Design review of an antibody Fv against bacterial acylphosphatase

A histidine at the end of a helix was the most distinctive residue of this site on bacterial acylphosphatase. Behind it lay a second histidine and a helical face rich in glutamate, and beyond it a short loop carried a lysine.

Target sequence: MTVERKRAQIRIAGKVQGVFFRASAREQARARNLGGWVRNNPDGTVEAVLEGPADDVEEVVEWAHHGPKAAQVDDIDVQWMDPKGDVQTFEVRR

Starting design: VH: QVQLQQSGAELMKPGASVKISCKATGYTFTDNYMEWVKQRPGHGLEWIGEINMYNGGANYNEKFKGKATFTADTSSNTAYMQLSSLTSEDSAVYYCARLEIDPPPYPGYWGQGTSVTVSS VL: DIKMTQSPSSMYASLGERVTITCKASQDVGFLVSWFQQKPGKSPKTLIYRTSKLADGVPSRFSGSGSGQDYSLTISSLEYEDMGIYYCLQRKVKSYTFGSGTKLEIK

Computed backbone of the complex, before any changes:
Amino acid sequence: MTVERKRAQIRIAGKVQGVFFRASAREQARARNLGGWVRNNPDGTVEAVLEGPADDVEEVVEWAHHGPKAAQVDDIDVQWMDPKGDVQTFEVRR
Amino acid sequence: QVQLQQSGAELMKPGASVKISCKATGYTFTDNYMEWVKQRPGHGLEWIGEINMYNGGANYNEKFKGKATFTADTSSNTAYMQLSSLTSEDSAVYYCARLEIDPPPYPGYWGQGTSVTVSS
Amino acid sequence: DIKMTQSPSSMYASLGERVTITCKASQDVGFLVSWFQQKPGKSPKTLIYRTSKLADGVPSRFSGSGSGQDYSLTISSLEYEDMGIYYCLQRKVKSYTFGSGTKLEIK
Repeated sequence: MTVERKRAQIRIAGKVQGVFFRASAREQARARNLGGWVRNNPDGTVEAVLEGPADDVEEVVEWAHHGPKAAQVDDIDVQWMDPKGDVQTFEVRR
Repeated sequence: QVQLQQSGAELMKPGASVKISCKATGYTFTDNYMEWVKQRPGHGLEWIGEINMYNGGANYNEKFKGKATFTADTSSNTAYMQLSSLTSEDSAVYYCARLEIDPPPYPGYWGQGTSVTVSS
Repeated sequence: DIKMTQSPSSMYASLGERVTITCKASQDVGFLVSWFQQKPGKSPKTLIYRTSKLADGVPSRFSGSGSGQDYSLTISSLEYEDMGIYYCLQRKVKSYTFGSGTKLEIK
């Protein structure tokens, strides 16, 4: 059986910076051995890329609709795309 | 055992306001959201919005902005929804549902529903 | 808002029969679809989340599948206790939206 792989790029808006969102996202992604990254954008959003087995990527994207308890997620934009194979580990950027 | 207990049925006049409560009991402390859902005969279910029980932040379905207002009392695990300027369109059963933040985030517990009837 | 078009609106089926209910989203909802059961006079109950994952305590005869805009709920062998109304829900975009429901009755 071949495990389907997916890539998601997400942008999360709301009270999402200064609430441990990046650290929490890394924890979620690394628990599932996903590749990618997460960063704070200057406009106050959090942006992430997640790549790996489809079920695991979907689970982390689902989590990101609410994020860690101190966050208030107002909106999330999710773009699904084909895997690129350019991310091997999950890192916090900037 | 977790239960969500909602306040009782309300018979209201047009133009009035009503406040519905939803209290979680039998629950160990965890972080969560409370979702609110409207059900009218012939209209199925409508998502009204959600409130973060940790910080009181709320998201509303655009359709219900100005109609519904959520508040939370984090010390008693009780969520509230106020419906303002009631009309016959607001006659419905209203449910609260508890959404756990830890994966998997789905509403595992539902209140029993509160019937609101707005008389003509 | 994303419209969830649910089919059929009602159906009759026999005990032991395989039952399938479908939802079509007006746009790609990225697997973020849930299914609910509501029995007469009761609150809704979550059956399936994220397309195919069973909620705690849900019997294994329930399953979900789909991708993109097209999703389904299947009951592999209908039991008497499965009578009720079934709803899909998309959770990709807040203002989450439900399908209109499918009433399942047993002959």

All structures and binding changes here were computed, with a structure prediction model rating each variant's interface, and none was measured. Numbering is sequential along each chain, without an antibody scheme. Binder residues are marked VH or VL, and all others are the target's.

In the starting model, that histidine, His66, lay against VH Tyr33 and VH Leu99 and hydrogen-bonded to VH Glu50. The heavy chain also covered the Lys69 loop, while VL Arg50 and VL Lys53 faced the acidic helix. Each step was made on the incumbent, the best design so far, and compared with it.

Step 1 changed VH Asn59 to Arg, and predicted affinity fell sharply. This CDR-H2 asparagine had hydrogen-bonded to the backbone of target Val73, whereas the arginine variant could not be placed reliably on the target. A short amide suits a close approach to backbone, and the long, charged side chain may not have fitted.

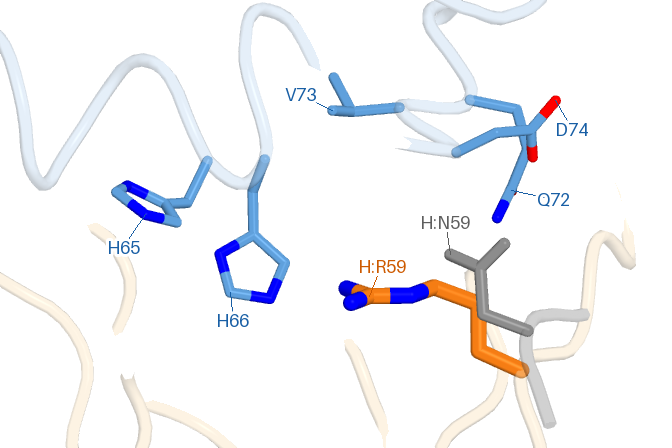
VH Asn59 to Arg near target His65, His66, Gln72, Val73 and Asp74, with the old side chain gray, the new one orange and target residues blue. The close-ups each come from a single predicted structure, whose polar contacts are dashed; the text counts only contacts that most of the models share.

Step 2, VH Glu50 to Asp, was strongly disfavored by the calculation. The glutamate had reached from CDR-H2 to hydrogen-bond with target His66, and with aspartate the binding mode became uncertain. The charge was the same but the side chain was one carbon shorter, which suggested that reach mattered.

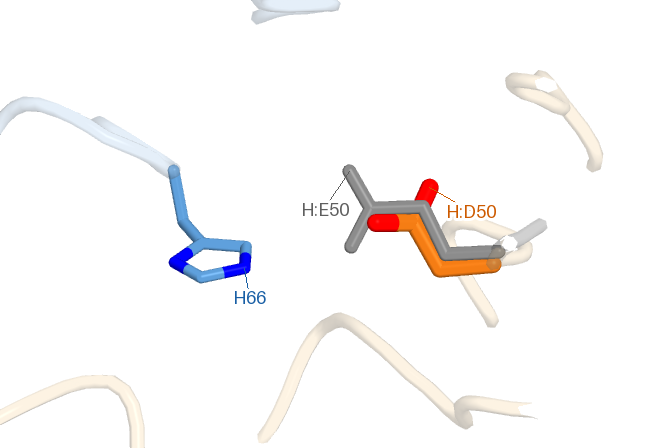
VH Glu50 to Asp beside target His66.

In step 3, VH Gly57 to Asn came out far behind in the prediction. The CDR-H2 glycine had only grazed target Gln72, and the variant had no dependable placement. So slight a contact did not explain the loss, although glycine can permit tight turns and close approaches that other residues cannot.

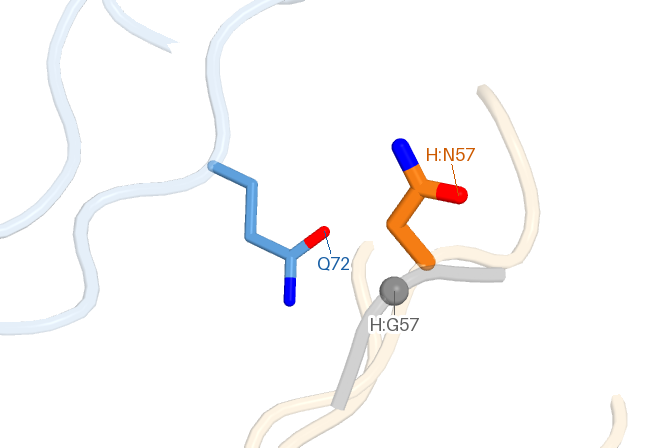
VH Gly57 to Asn beside target Gln72.

With VH Pro103 to Leu in step 4, the modelled interface deteriorated badly. The proline had rested against target Glu59 and Trp63, and the model could not settle on a complex for leucine. Both residues are nonpolar, so the compact ring, or its restraint on the CDR-H3 backbone, was probably what counted.

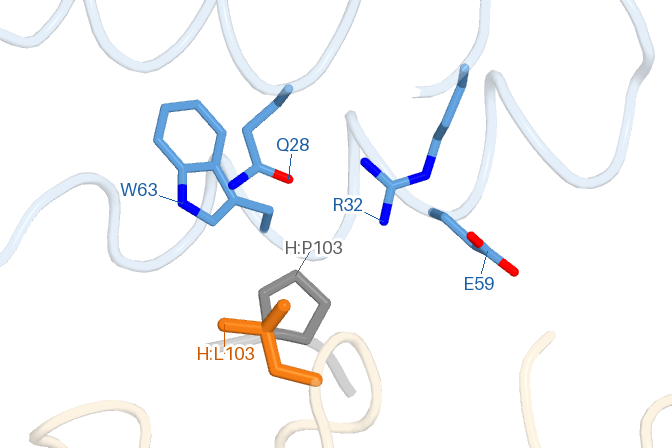
VH Pro103 to Leu among target Gln28, Arg32, Glu59 and Trp63.

Step 5 replaced VH Tyr54 with Met, and the variant was predicted to bind much more weakly. The CDR-H2 tyrosine had lain against target Lys69 and Ala70, while methionine left the docking in doubt. A flat ring can support the hydrocarbon stem of a lysine, and a flexible chain may have been a poor substitute.

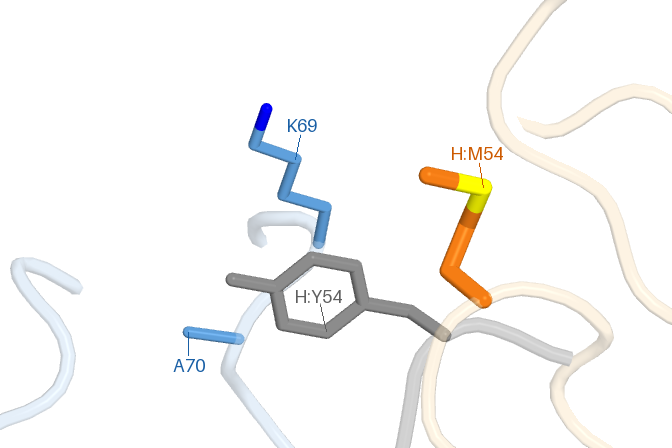
VH Tyr54 to Met beside target Lys69 and Ala70.

Step 6 tried VH Gly57 to Ala, and predicted affinity dropped steeply. In place of glycine's faint contact with target Gln72, there was again no trustworthy complex. Since a methyl group fared as poorly as an amide, the position appeared to need glycine's backbone freedom or its lack of a side chain.

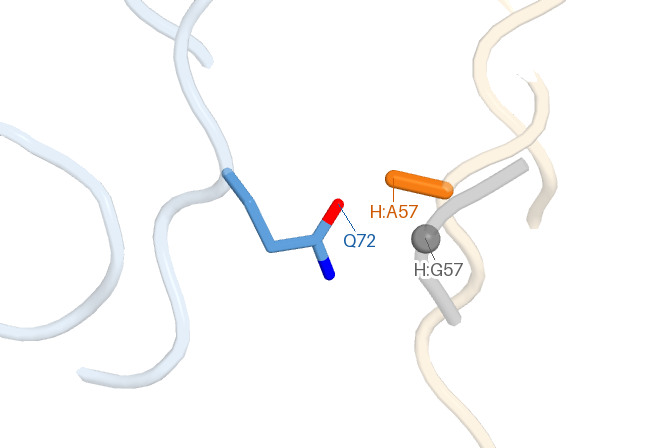
VH Gly57 to Ala beside target Gln72.

Step 7 combined VH Asp31 to Thr, VH Glu50 to His and VL Tyr49 to Phe, and the calculation strongly disfavored the set. VH Asp31, in CDR-H1, had formed a salt bridge with target Lys69, VH Glu50 had bonded to His66, and VL Tyr49, in the framework, had brushed Glu62. The variant's position on the target was unresolved. Removing the acids was a plausible cause, but no single replacement could be blamed. The starting design remained the incumbent.

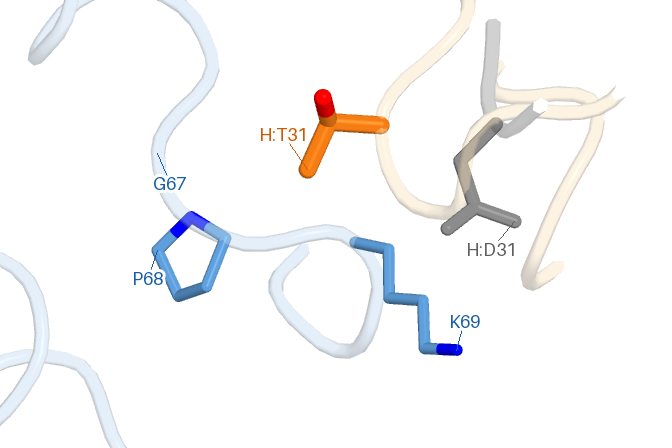
VH Asp31 to Thr near target Gly67, Pro68 and Lys69, with the variant laid onto the earlier design's pose.

Step 8 combined VH Pro105 to Thr, VL Gly30 to Asp and VL Leu32 to Trp, and the modelled interface improved. In CDR-H3, the threonine kept proline's contact with target Glu62 and added a backbone hydrogen bond to it, using a backbone that, unlike proline's, can donate one. In CDR-L1, the aspartate lay against target Trp80 and hydrogen-bonded to it, where glycine had scarcely reached. The tryptophan spread over Val61, Glu62 and His65, whereas leucine had met only Glu62.

There were costs, as VL Phe31 drew back from target Lys6 and VL Arg50 lost its packing against Glu59 and Glu62. The broader coverage probably outweighed them, although the credit could not be divided among the replacements. All three were carried into the new incumbent.

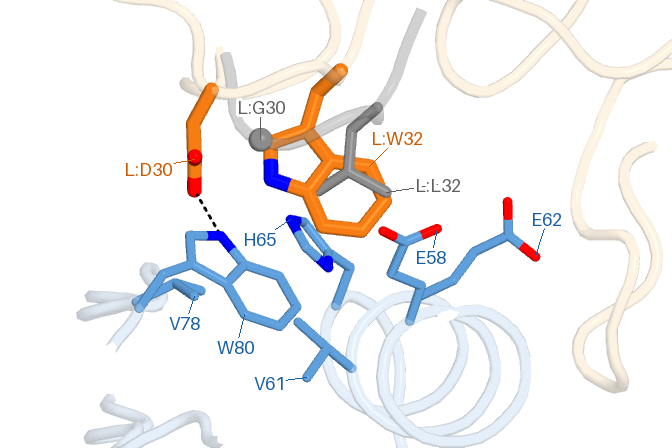
VL Leu32 to Trp and VL Gly30 to Asp among target Glu58, Val61, Glu62, His65, Val78 and Trp80.

In step 9, VL Phe31 to Val raised predicted affinity substantially. Neither residue did much directly, with phenylalanine skimming target Lys6 and valine skimming Glu58. Nearby, however, VL Trp32 gained contact with Glu58 and VL Arg50 settled back against Glu59 and Glu62, although VH Thr105 lost its backbone hydrogen bond. The smaller side chain seemed to let its neighbours sit closer to the helix. This variant became the incumbent.

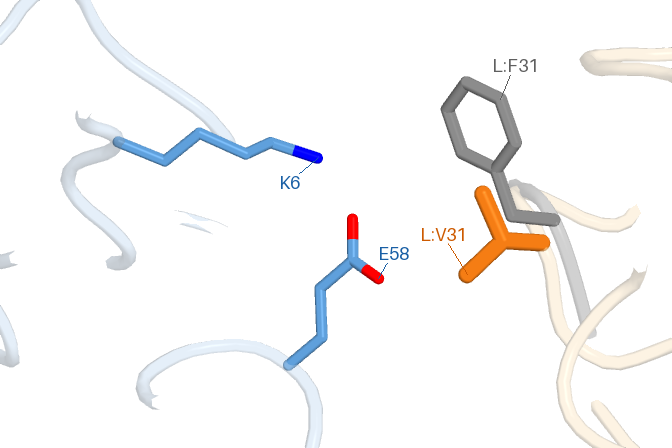
VL Phe31 to Val near target Lys6 and Glu58.

Step 10 brought together VH Asp31 to Tyr, VH Asn52 to Asp and VL Arg50 to Leu, and came out far behind in the prediction. VH Asp31 had paired with target Lys69, and VH Asn52 had hydrogen-bonded to the backbone of Lys69 and Ala71. VL Arg50, in CDR-L2, had made salt bridges with Asp55, Glu58 and Glu62. No reliable complex emerged. Leucine cannot balance an acidic patch, and aspartate lacks asparagine's hydrogen-bond donor, but these effects were not tested separately.

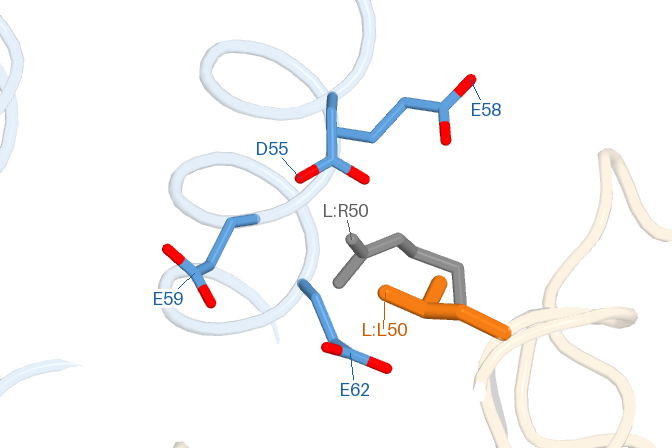
VL Arg50 to Leu near target Asp55, Glu58, Glu59 and Glu62, with the variant laid onto the earlier design's pose.

Step 11, VL Arg91 to His, was predicted to bind far more weakly. This CDR-L3 arginine made only marginal contact with target His65 in the incumbent, yet the histidine variant could not be docked with any certainty. The contacts did not account for this. The arginine may have supported nearby loops or supplied useful charge near the acidic helix.

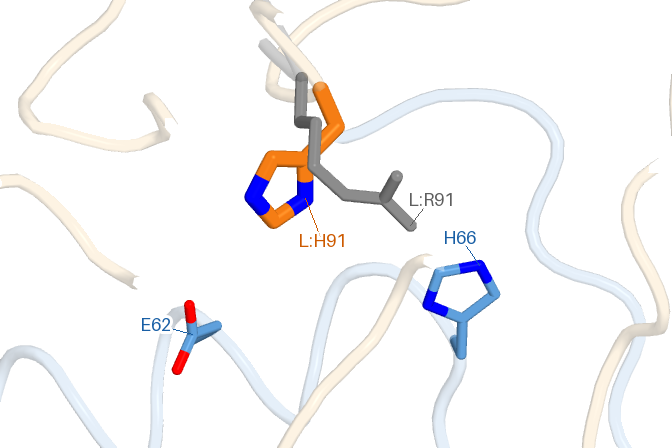
VL Arg91 to His near target Glu62 and His66, with the variant laid onto the earlier design's pose.

Step 12 changed VH Thr105 to Ile, which the calculation favored. Threonine had touched target Glu62, and isoleucine kept that contact while extending to Trp63. Exchanging a hydroxyl for more hydrocarbon probably suited the neighbouring indole ring. Elsewhere, VH Asn55 lost a hydrogen bond to the Lys69 backbone. The isoleucine was carried forward in the new incumbent.

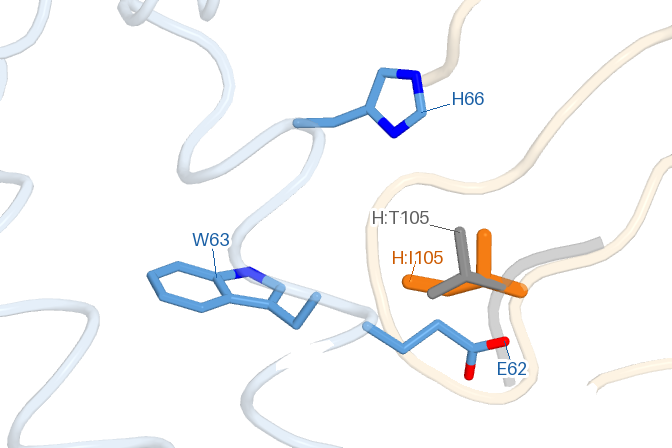
VH Thr105 to Ile among target Glu62, Trp63 and His66.

With VL Val31 to Tyr in step 13, the modelled interface deteriorated markedly. Valine had lightly touched target Glu58, while tyrosine found no consistent partner. VH Ile105 also lost contact with Trp63, and VL Arg50 with Glu59. Together with the phenylalanine result, this suggested that an aromatic ring here disturbed the seating of other residues.

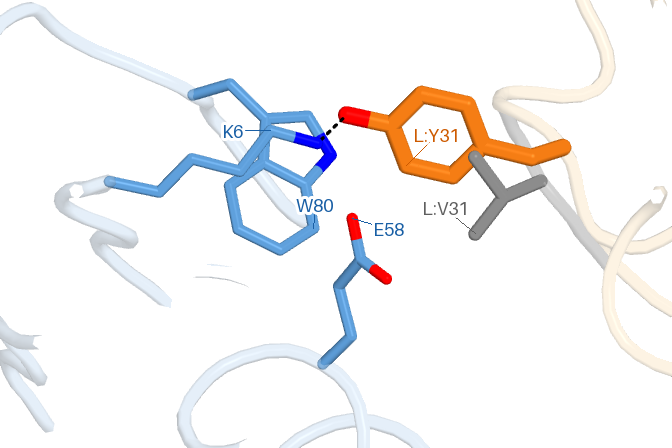
VL Val31 to Tyr near target Lys6, Glu58 and Trp80.

Step 14, VH Asn55 to Ala, left predicted affinity about level. The CDR-H2 asparagine had hydrogen-bonded to the backbone of target Ala70 and Ala71, whereas alanine merely grazed Lys69. Those bonds appeared dispensable, perhaps because VH Asn52 also held this loop. The incumbent was retained.

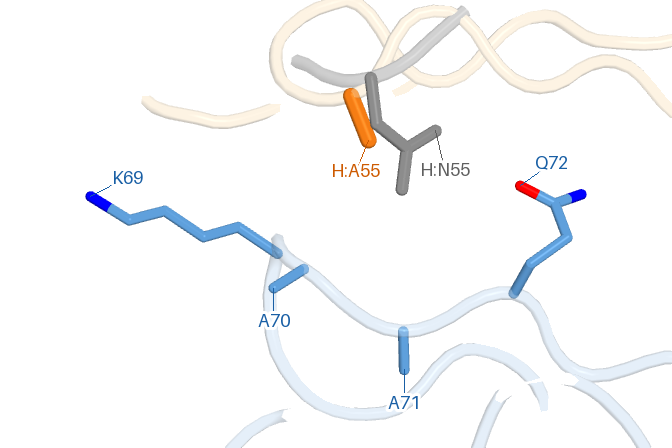
VH Asn55 to Ala near target Lys69, Ala70, Ala71 and Gln72.

In step 15, VH Asp31 to Glu came out roughly even in the prediction. The salt bridge to target Lys69 persisted, and the longer side chain added some packing against it. A flexible lysine could presumably meet either acid, and the aspartate stayed.

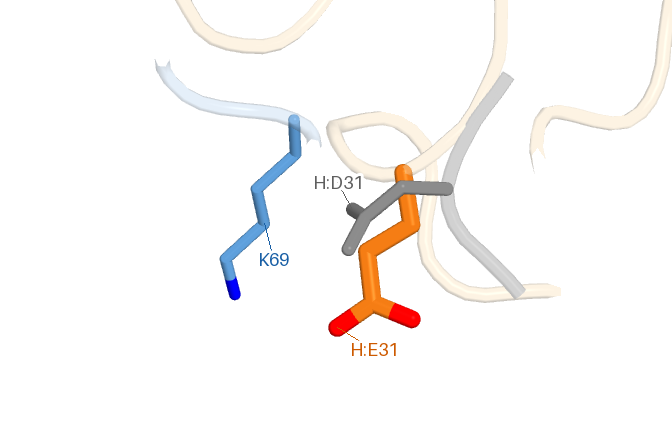
VH Asp31 to Glu beside target Lys69.

Step 16 replaced VH Ile101 with Tyr, and the modelled interface was essentially unchanged. Both side chains lay against target Lys69 from CDR-H3, and the ring found no additional partner. Either kind of nonpolar surface seemed adequate, so the isoleucine was kept.

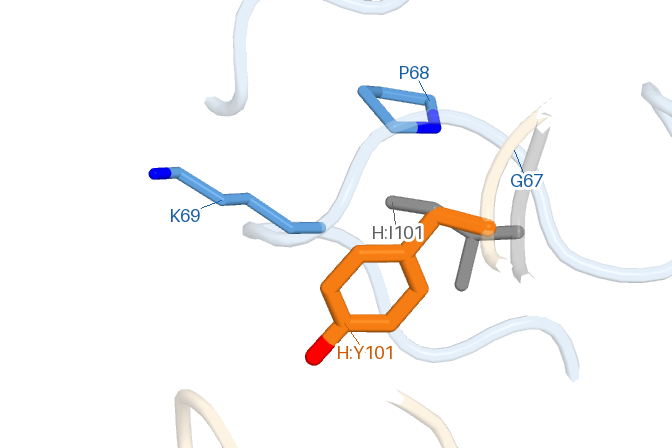
VH Ile101 to Tyr near target Gly67, Pro68 and Lys69.

The best design overall was the incumbent from step 12, which carried VH Pro105 to Ile, VL Gly30 to Asp, VL Phe31 to Val and VL Leu32 to Trp. It was predicted to bind much more tightly than the start, with a confidently modelled interface.

Final design: VH: QVQLQQSGAELMKPGASVKISCKATGYTFTDNYMEWVKQRPGHGLEWIGEINMYNGGANYNEKFKGKATFTADTSSNTAYMQLSSLTSEDSAVYYCARLEIDPPIYPGYWGQGTSVTVSS VL: DIKMTQSPSSMYASLGERVTITCKASQDVDVWVSWFQQKPGKSPKTLIYRTSKLADGVPSRFSGSGSGQDYSLTISSLEYEDMGIYYCLQRKVKSYTFGSGTKLEIK

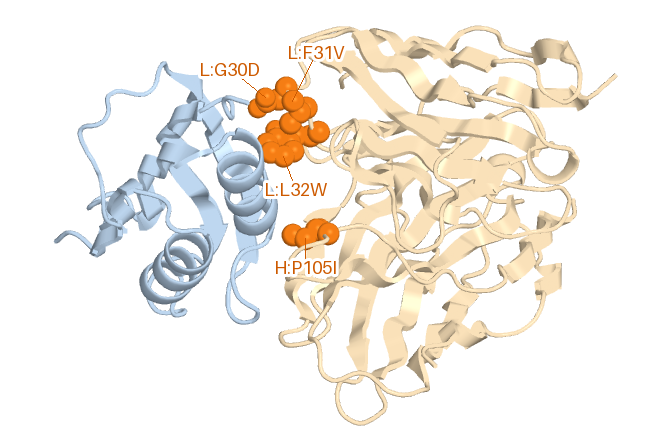
The whole final complex, with the target pale blue, the binder pale orange and side chains that differ from the start shown as orange spheres.

Along the target's helix, the predictions favored nonpolar cover alongside complementary charge. VH Pro103 and VH Ile105 met Trp63, VL Trp32 spanned the surface from Glu58 to His65, and VL Arg50 and VL Lys53 faced the acids, with VL Asp30 reaching Trp80 nearby. A small residue at VL 31 appeared to let this arrangement seat well. The merits of VL Asp30, Trp32 and Arg50 rested on contacts and combined replacements, and VL Lys53 was never varied.

At His66, the predictions favored the full reach of VH Glu50, with VH Tyr33 alongside. Around the Lys69 loop and the following strand, they favored an aromatic ring at VH 54, glycine at VH 57 and a short amide at VH 59. There was latitude for either acid at VH 31, alanine at VH 55 and tyrosine at VH 101. The changes to avoid, by the same calculations, were an aromatic at VL 31, a side chain at VH 57, a shorter acid at VH 50, methionine at VH 54, arginine at VH 59, leucine at VH 103 and histidine at VL 91.